# Tuning an antibody against a DUF6968 protein

The starting design is an antibody Fv modelled against a DUF6968 domain-containing protein from Gammaproteobacteria. Its heavy chain sits mainly on the target's strands and loops, and its light chain rests on a helix.

Target: MMPKIEEVRDIIATRELVYISSSGEREKATIEIGKPYQIENEAYVCPYRVGSLSYEHIYGSVGIDSFQALELSLKTMEAELIYWVRKKGGSFEFLGEPGTGLEKNA

Starting design: VH: EVQLLESGGGLVQPGGSLRLSCAASGFYFRFFPMAWVRQAPGKGLEWVSRIIGVFNDIHYADSVKGRFTISRDNSKNTLYLQMNSLRAEDTAVYYCAGTDWPGINIVDGDLYVYSDHWGQGTLVTVSS VL: DIQMTQSPSSLSASVGDRVTITCRASQSADDFLAWYQQKPGKAPKLLIYKEIFLHTGVPSRFSGSGSGTEFSLTISGLQPDDFATYYCQQTKSDPWTFGQGTKVEIK

Predicted complex (target, then binder):
Amino acid sequence: MMPKIEEVRDIIATRELVYISSSGEREKATIEIGKPYQIENEAYVCPYRVGSLSYEHIYGSVGIDSFQALELSLKTMEAELIYWVRKKGGSFEFLGEPGTGLEKNA
Amino acid sequence: EVQLLESGGGLVQPGGSLRLSCAASGFYFRFFPMAWVRQAPGKGLEWVSRIIGVFNDIHYADSVKGRFTISRDNSKNTLYLQMNSLRAEDTAVYYCAGTDWPGINIVDGDLYVYSDHWGQGTLVTVSS
Amino acid sequence: DIQMTQSPSSLSASVGDRVTITCRASQSADDFLAWYQQKPGKAPKLLIYKEIFLHTGVPSRFSGSGSGTEFSLTISGLQPDDFATYYCQQTKSDPWTFGQGTKVEIK
């Protein structure tokens, strides 16, 4: 049975972004990454949430240990933010600059 | 380097049985999603069955449900497809397919999985 | 079940052409759409995952787009190596259905 991730517990890091919609409206967007935890078969899941008032998705990457699960989640969250922009339009800013600050992790 | 190698295909009469094997190397077998996909001569791809090893989650296409059983032996890094009550329409090349790290991600409780490794296929022919 | 319908069933094109293959899902397949290439006598090869992302080693002339129930694979500047059959697949829900395939042939 696949584990269902309904919330991110034990948050270990956050990043705040500004999401700018295609109409120019600005809203706070947040990334919250949680402590990796062990699941069945000795694998690990590193949960994270990406969202704003109008957008929320909960994700997880599976790794062989907690280190790999964390590493995979850091890689996939940039892809999920790219996907958000491709589907909903708009753009992100981080610290007043275009982008998410995650692009160097790719 | 990930490698998948199917075996066990052959000629069988309707109503017969075969067991296909897929030997895997070069990845963490017990975790990874794996699938059987078949292709009848001159036809397109048809998904048959999959197992998601890390969650022990199994599904079958309706056309084979009750007749085919997917299983694995982690000590041998081998995926199996037991095919019973074979019919002429089961004639196809059977592919073993899978993904490795980092291909396991959960989005709102759903797993998104893509098959980036494929075996060469093994032919199953069901005829009188 | 989510049914996947590809169009066209086949097309003829010349080297250098831009070709587009479409795939329609009977229900939303957002997040869960992949494209595969298959040459005669060979196993399929992953090209695009999650609708828009190139798999490692796939040339940048391939691109994916679409959302909801409509998705496209585009090859910009067709090469001799690209004459093959292409399949979309959804993994949103079981069964993980494929489209019927699109054969790209040399003109």

All structures and binding effects here come from computation, not experiment. Numbering is sequential along each chain rather than by an antibody scheme. Binder residues are marked heavy or light, and unmarked residues belong to the target.

Heavy CDR-H3 forms backbone hydrogen bonds with the strand running from Ile58 to Val62. Heavy Phe31 covers Ala43 and Ile64, while heavy Phe55 meets Ile39 and the target's N-terminus. Light CDR-L2 gathers around Tyr83, with salt bridges from light Lys50 to Glu80 and from light Glu51 to Lys87.

## 1. Light I52V/F53L

Does light I52V/F53L make the starting design a better or a worse binder?

Result: A better binder, by prediction, and it becomes the best design so far.

Light Val52 keeps the contacts with Tyr83 and Arg86 and adds a hydrogen bond from its backbone to Arg86. Light Leu53 covers Ala79, Ile82 and Tyr83 as phenylalanine did. Smaller hydrophobic side chains may seat the loop more comfortably, even though salt bridges to Glu42 and Lys87 are lost elsewhere. Neither mutation can be credited alone.

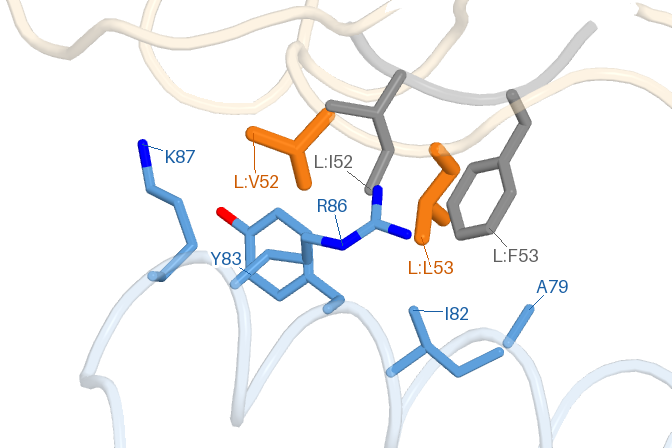
Light I52V/F53L, with old side chains in gray, new ones in orange, and target Ala79, Ile82, Tyr83 and Arg86 in blue. Throughout, dashed lines are the polar contacts of just the one model drawn; the text counts only contacts that most of the models share.

## 2. Heavy F55R/light V52Y

What does heavy F55R/light V52Y do to target engagement?

Result: Engagement is predicted to weaken, so the mutant is set aside.

Heavy Phe55 lay against Met1 and Met2, whereas arginine only grazes Met1, plausibly giving up useful hydrophobic contact. Light Tyr52 extends to Lys87, but the backbone hydrogen bonds from light position 52 to Arg86 and from light Gly66 to Lys87 disappear.

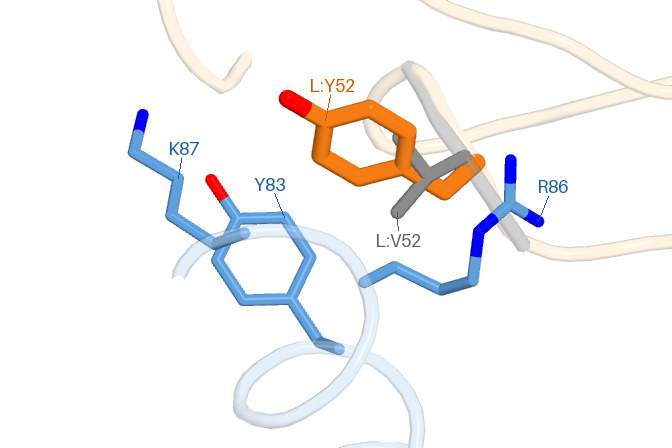
Light V52Y beside target Tyr83, Arg86 and Lys87.

## 3. Heavy G53N/G109V

Quick question: does heavy G53N/G109V improve binding?

Result: No, modelled binding is worse, and neither mutation is kept.

Heavy Asn53 gains only a faint contact with Asn41, while heavy Val109 loses glycine's slight touch on Met2 and Lys4. These small changes explain little; the loops may need glycine's flexibility.

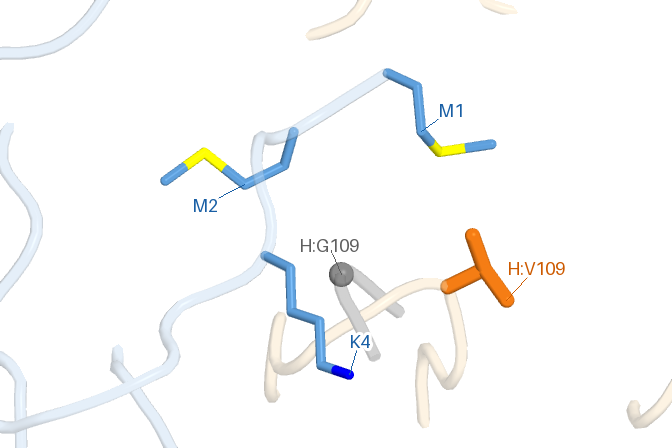
Heavy G109V near target Met1, Met2 and Lys4.

## 4. Heavy D108R/light L53Y

Would dropping heavy D108R/light L53Y from the panel mean missing a better binder?

Result: No, drop it; predicted binding declines sharply.

Heavy Asp108 only brushed Lys4, while arginine hydrogen-bonds to His57 and, through its backbone, to Ile58. Light Tyr53 trades leucine's nonpolar contact with Ala79 for hydrogen bonding and reaches Arg86. The added contacts do not explain the decline, though tyrosine may be too bulky here.

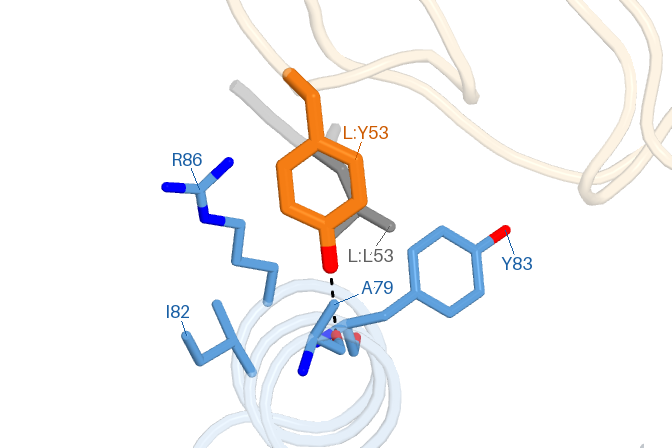
Light L53Y with target Ala79, Ile82, Tyr83 and Arg86.

## 5. Heavy F55R/light K50N

Claim: heavy F55R/light K50N beats the best design so far. Agree or disagree?

Result: Disagree; it is predicted to bind far worse and is discarded.

Heavy Arg55 leaves Met1 and Met2 for a salt bridge with Glu40. Light Asn50 still touches Tyr83 but, being neutral, cannot replace lysine's salt bridge to Glu80, and light Leu53 slips off Ala79. The new charge pair apparently fails to repay these losses.

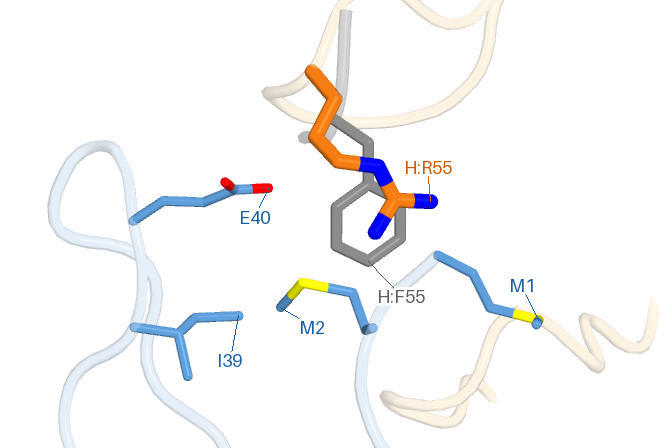
Heavy F55R with target Met1, Met2, Ile39 and Glu40.

## 6. Heavy F55N/light V52Y

Is heavy F55N/light V52Y an improvement over the best design so far?

Result: No, it is a predicted step backward and is not kept.

Heavy Asn55 retains Met1 but loses Met2, and heavy Phe31 parts from Ile64. Light Tyr52 again reaches Lys87 while the backbone bonds to Arg86 and Lys87 vanish. A small polar group seems no better a substitute for phenylalanine than arginine, although the shared tyrosine could account for both declines.

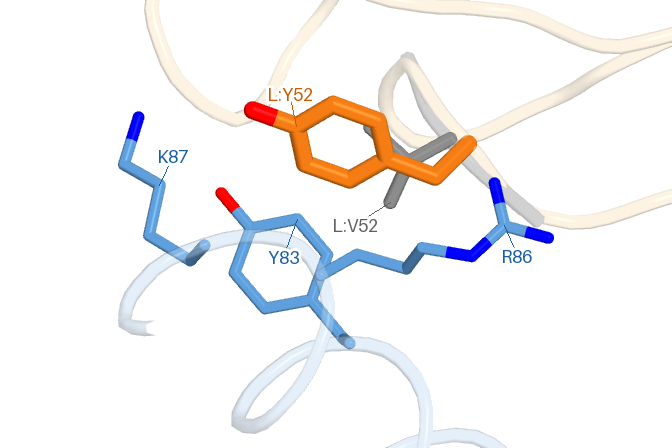
Light V52Y among target Tyr83, Arg86 and Lys87.

## 7. Heavy G109D/light Y49L

Would you judge heavy G109D/light Y49L a better or a worse binder?

Result: A worse binder in the prediction, so the design stays unchanged.

Heavy Asp109 rests against Lys4, which glycine only skimmed, but forms no salt bridge despite the opposite charges. Light Leu49, in the framework, loses tyrosine's faint contact with Ala79. Either lost flexibility or weaker support for CDR-L2 could be responsible.

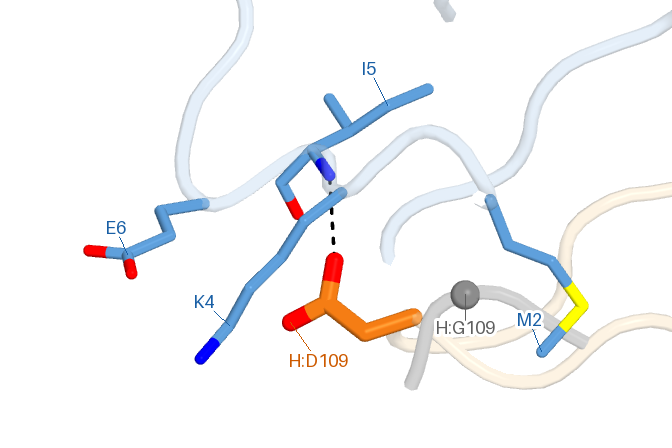
Heavy G109D near target Met2, Lys4, Ile5 and Glu6.

## 8. Heavy I106L/light L53K

What consequence do you expect heavy I106L/light L53K to have for engagement?

Result: Much weaker computed engagement, and the mutant is dropped.

Heavy Leu106 keeps Ile5 and Gly60 and adds Val45. Light Lys53 gains a salt bridge to Glu80 but loses Ile82. Placing a charge on this hydrophobic helix patch is the likelier cost, though the two mutations are not tested separately.

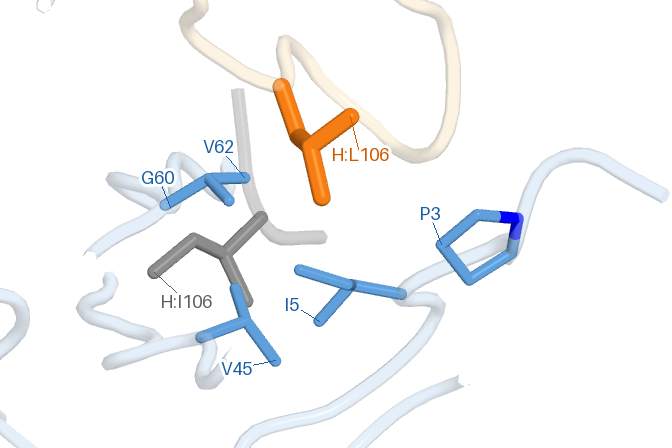
Heavy I106L with target Ile5, Val45 and Gly60, the old binder overlaid on the new pose.

## 9. Heavy G109H/Y112G

Does heavy G109H/Y112G help the antibody bind?

Result: No, it is expected to bind worse and is left behind.

Heavy His109 makes fuller contact with Lys4 than glycine did. Heavy position 112 has no lasting target contact before or after. The contacts leave the decline unexplained, but removing one glycine and introducing another may disturb CDR-H3's shape.

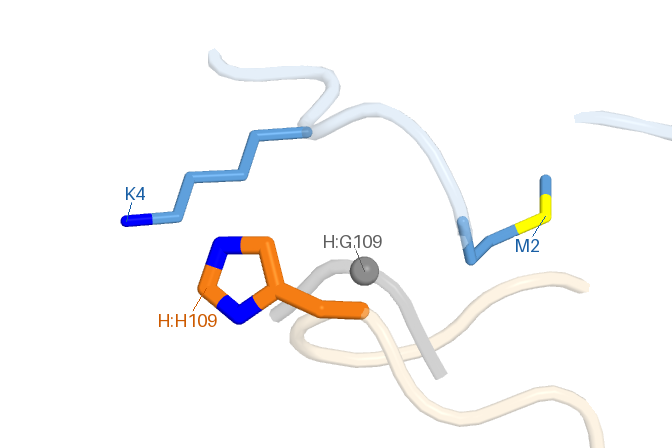
Heavy G109H beside target Met2 and Lys4.

## 10. Heavy F31M/D108I

If heavy F31M/D108I leaves the panel, do we miss a better binder?

Result: No, let it go; modelled binding declines.

Heavy Met31 holds Ala43 but loses phenylalanine's contacts with Gly63 and Ile64. Heavy Ile108 leans on Lys4 more than aspartate did, though without a complementary charge. Reduced coverage around Ile64 may outweigh new hydrogen bonds to Tyr48 and Tyr59 elsewhere.

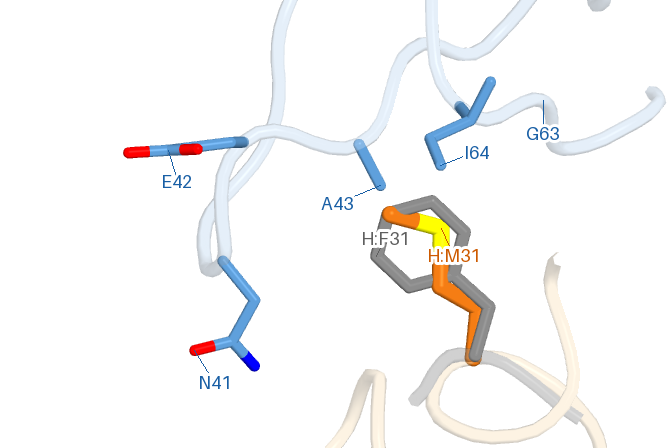
Heavy F31M with target Ala43, Gly63 and Ile64.

## 11. Heavy V54R/light V52Y

Claim: heavy V54R/light V52Y binds better than the best design so far. Do you agree?

Result: Disagree; predicted binding is far worse, and the mutant is rejected.

Heavy Arg54 loses valine's backbone hydrogen bond to Asn41 and finds no stable partner. Light Tyr52 once more touches Lys87, with the backbone bonds to Arg86 and Lys87 gone. That recurring loss suggests the large ring displaces the light chain from its seat.

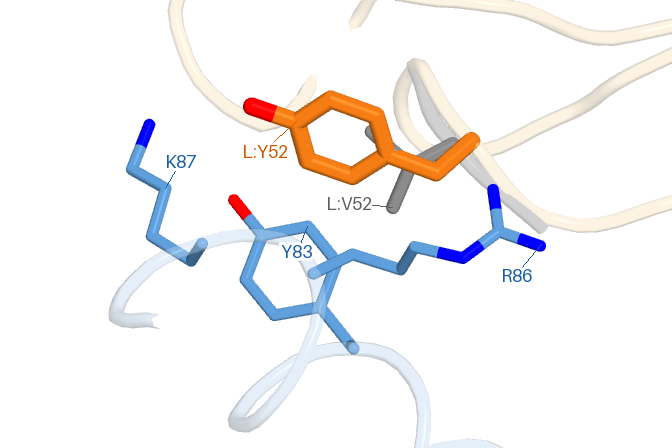
Light V52Y next to target Tyr83, Arg86 and Lys87.

## 12. Heavy Y28W/light Y49K

Does heavy Y28W/light Y49K improve on the best design so far?

Result: No, computed binding takes a step backward, so neither mutation stays.

Heavy Trp28 touches Ile64 just as tyrosine did, so the larger ring gains no partner. Light Lys49 loses the slight contact with Ala79. The contacts offer no clear cause.

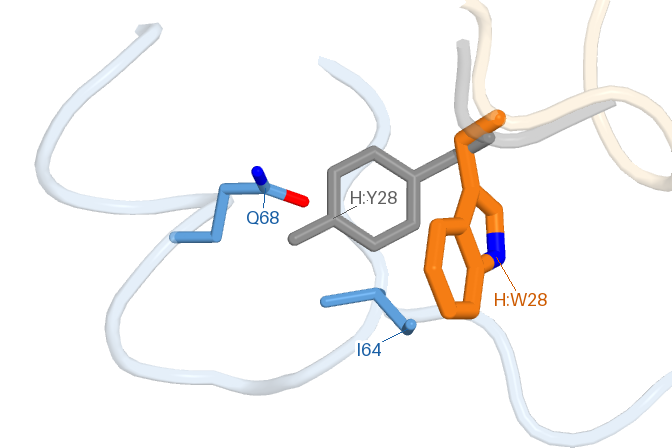
Heavy Y28W beside target Ile64 and Gln68.

## 13. Heavy F31I/P102L

Does heavy F31I/P102L give a better or a worse binder?

Result: A better binder, by prediction, and both mutations are carried forward.

Heavy Ile31 keeps Ala43, Gly63 and Ile64 and adds Val62, covering the patch more fully than methionine did. Heavy Pro102 had no persistent contact in the preceding design; leucine nestles against Val62 and pairs with its backbone. Unlike proline, leucine has a backbone NH to donate, which may help CDR-H3 align with the strand. Either mutation, or both, could supply the gain.

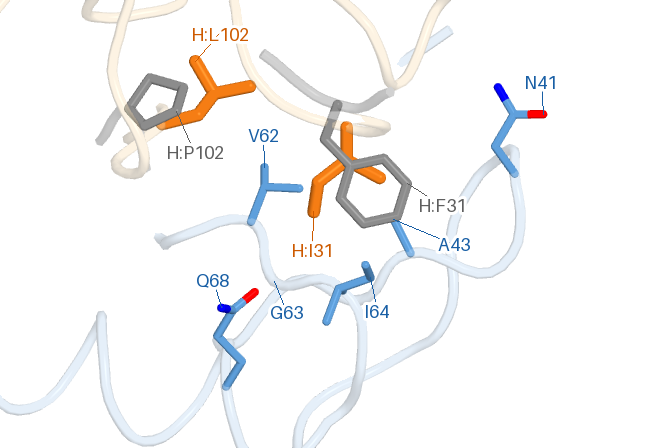
Heavy F31I/P102L with target Ala43, Val62, Gly63 and Ile64.

## 14. Heavy G103V/I106E

How does heavy G103V/I106E affect target engagement?

Result: Engagement is predicted to strengthen, making this the best design so far.

Heavy Val103 reaches Tyr59 and Thr76, where glycine only grazed Gly60. Heavy Glu106 gives up isoleucine's contacts with Pro47 and Gly60, but keeps the backbone bonds to Ile5 and Ile58 and adds a hydrogen bond to Tyr37. Valine may fill spare room while Tyr37 accommodates the new charge; their contributions cannot be separated.

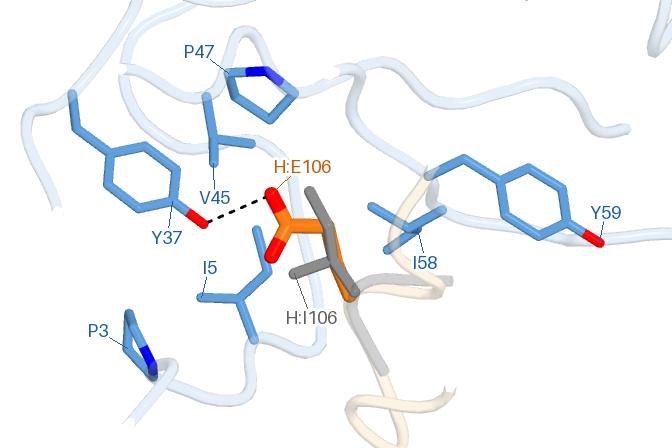
Heavy I106E with target Ile5, Tyr37, Pro47, Ile58 and Tyr59.

## What this target wants

The overall best design combines light I52V/F53L with heavy F31I/P102L/G103V/I106E. It is predicted to bind far better than the start, with a confidently modelled interface.

Final design: VH: EVQLLESGGGLVQPGGSLRLSCAASGFYFRIFPMAWVRQAPGKGLEWVSRIIGVFNDIHYADSVKGRFTISRDNSKNTLYLQMNSLRAEDTAVYYCAGTDWLVINEVDGDLYVYSDHWGQGTLVTVSS VL: DIQMTQSPSSLSASVGDRVTITCRASQSADDFLAWYQQKPGKAPKLLIYKEVLLHTGVPSRFSGSGSGTEFSLTISGLQPDDFATYYCQQTKSDPWTFGQGTKVEIK

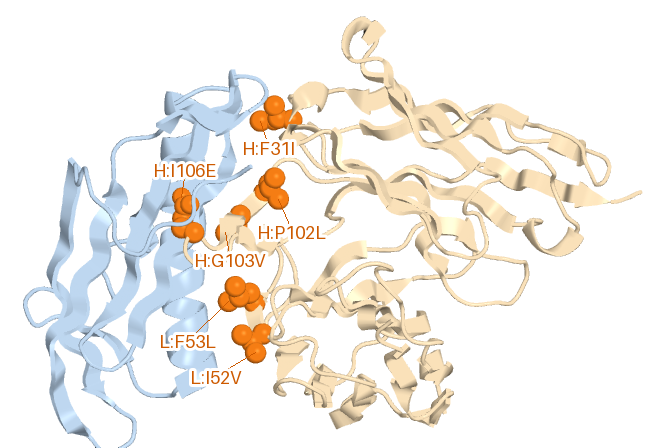
The final complex, with the target pale blue, the binder pale orange, and side chains that differ from the start as orange spheres.

Along the strand, the predictions favor backbone pairing of heavy Leu102, Ile104 and Glu106 with target Val62, Gly60 and Ile58, respectively. They favor aliphatic side chains at heavy 102 and 103, and a hydrogen-bond partner for Tyr37 at heavy 106. Nearby, they prefer a branched hydrophobe at heavy 31 and nonpolar residues at heavy 54 and 55 against Ile39.

On the helix, they favor compact hydrophobes at light 52 and 53 around Tyr83, flanked by a positive charge at light 50 for Glu80 and a negative one at light 51 for Lys87.

Because every mutation comes paired, the cautions are tentative. The predictions disfavor tyrosine at light 52 or 53, lysine at light 53, polar replacements at heavy 54 or 55, and replacing heavy Asp108, heavy Gly109, light Tyr49 or light Lys50. An extra salt bridge is no guarantee of better predicted binding.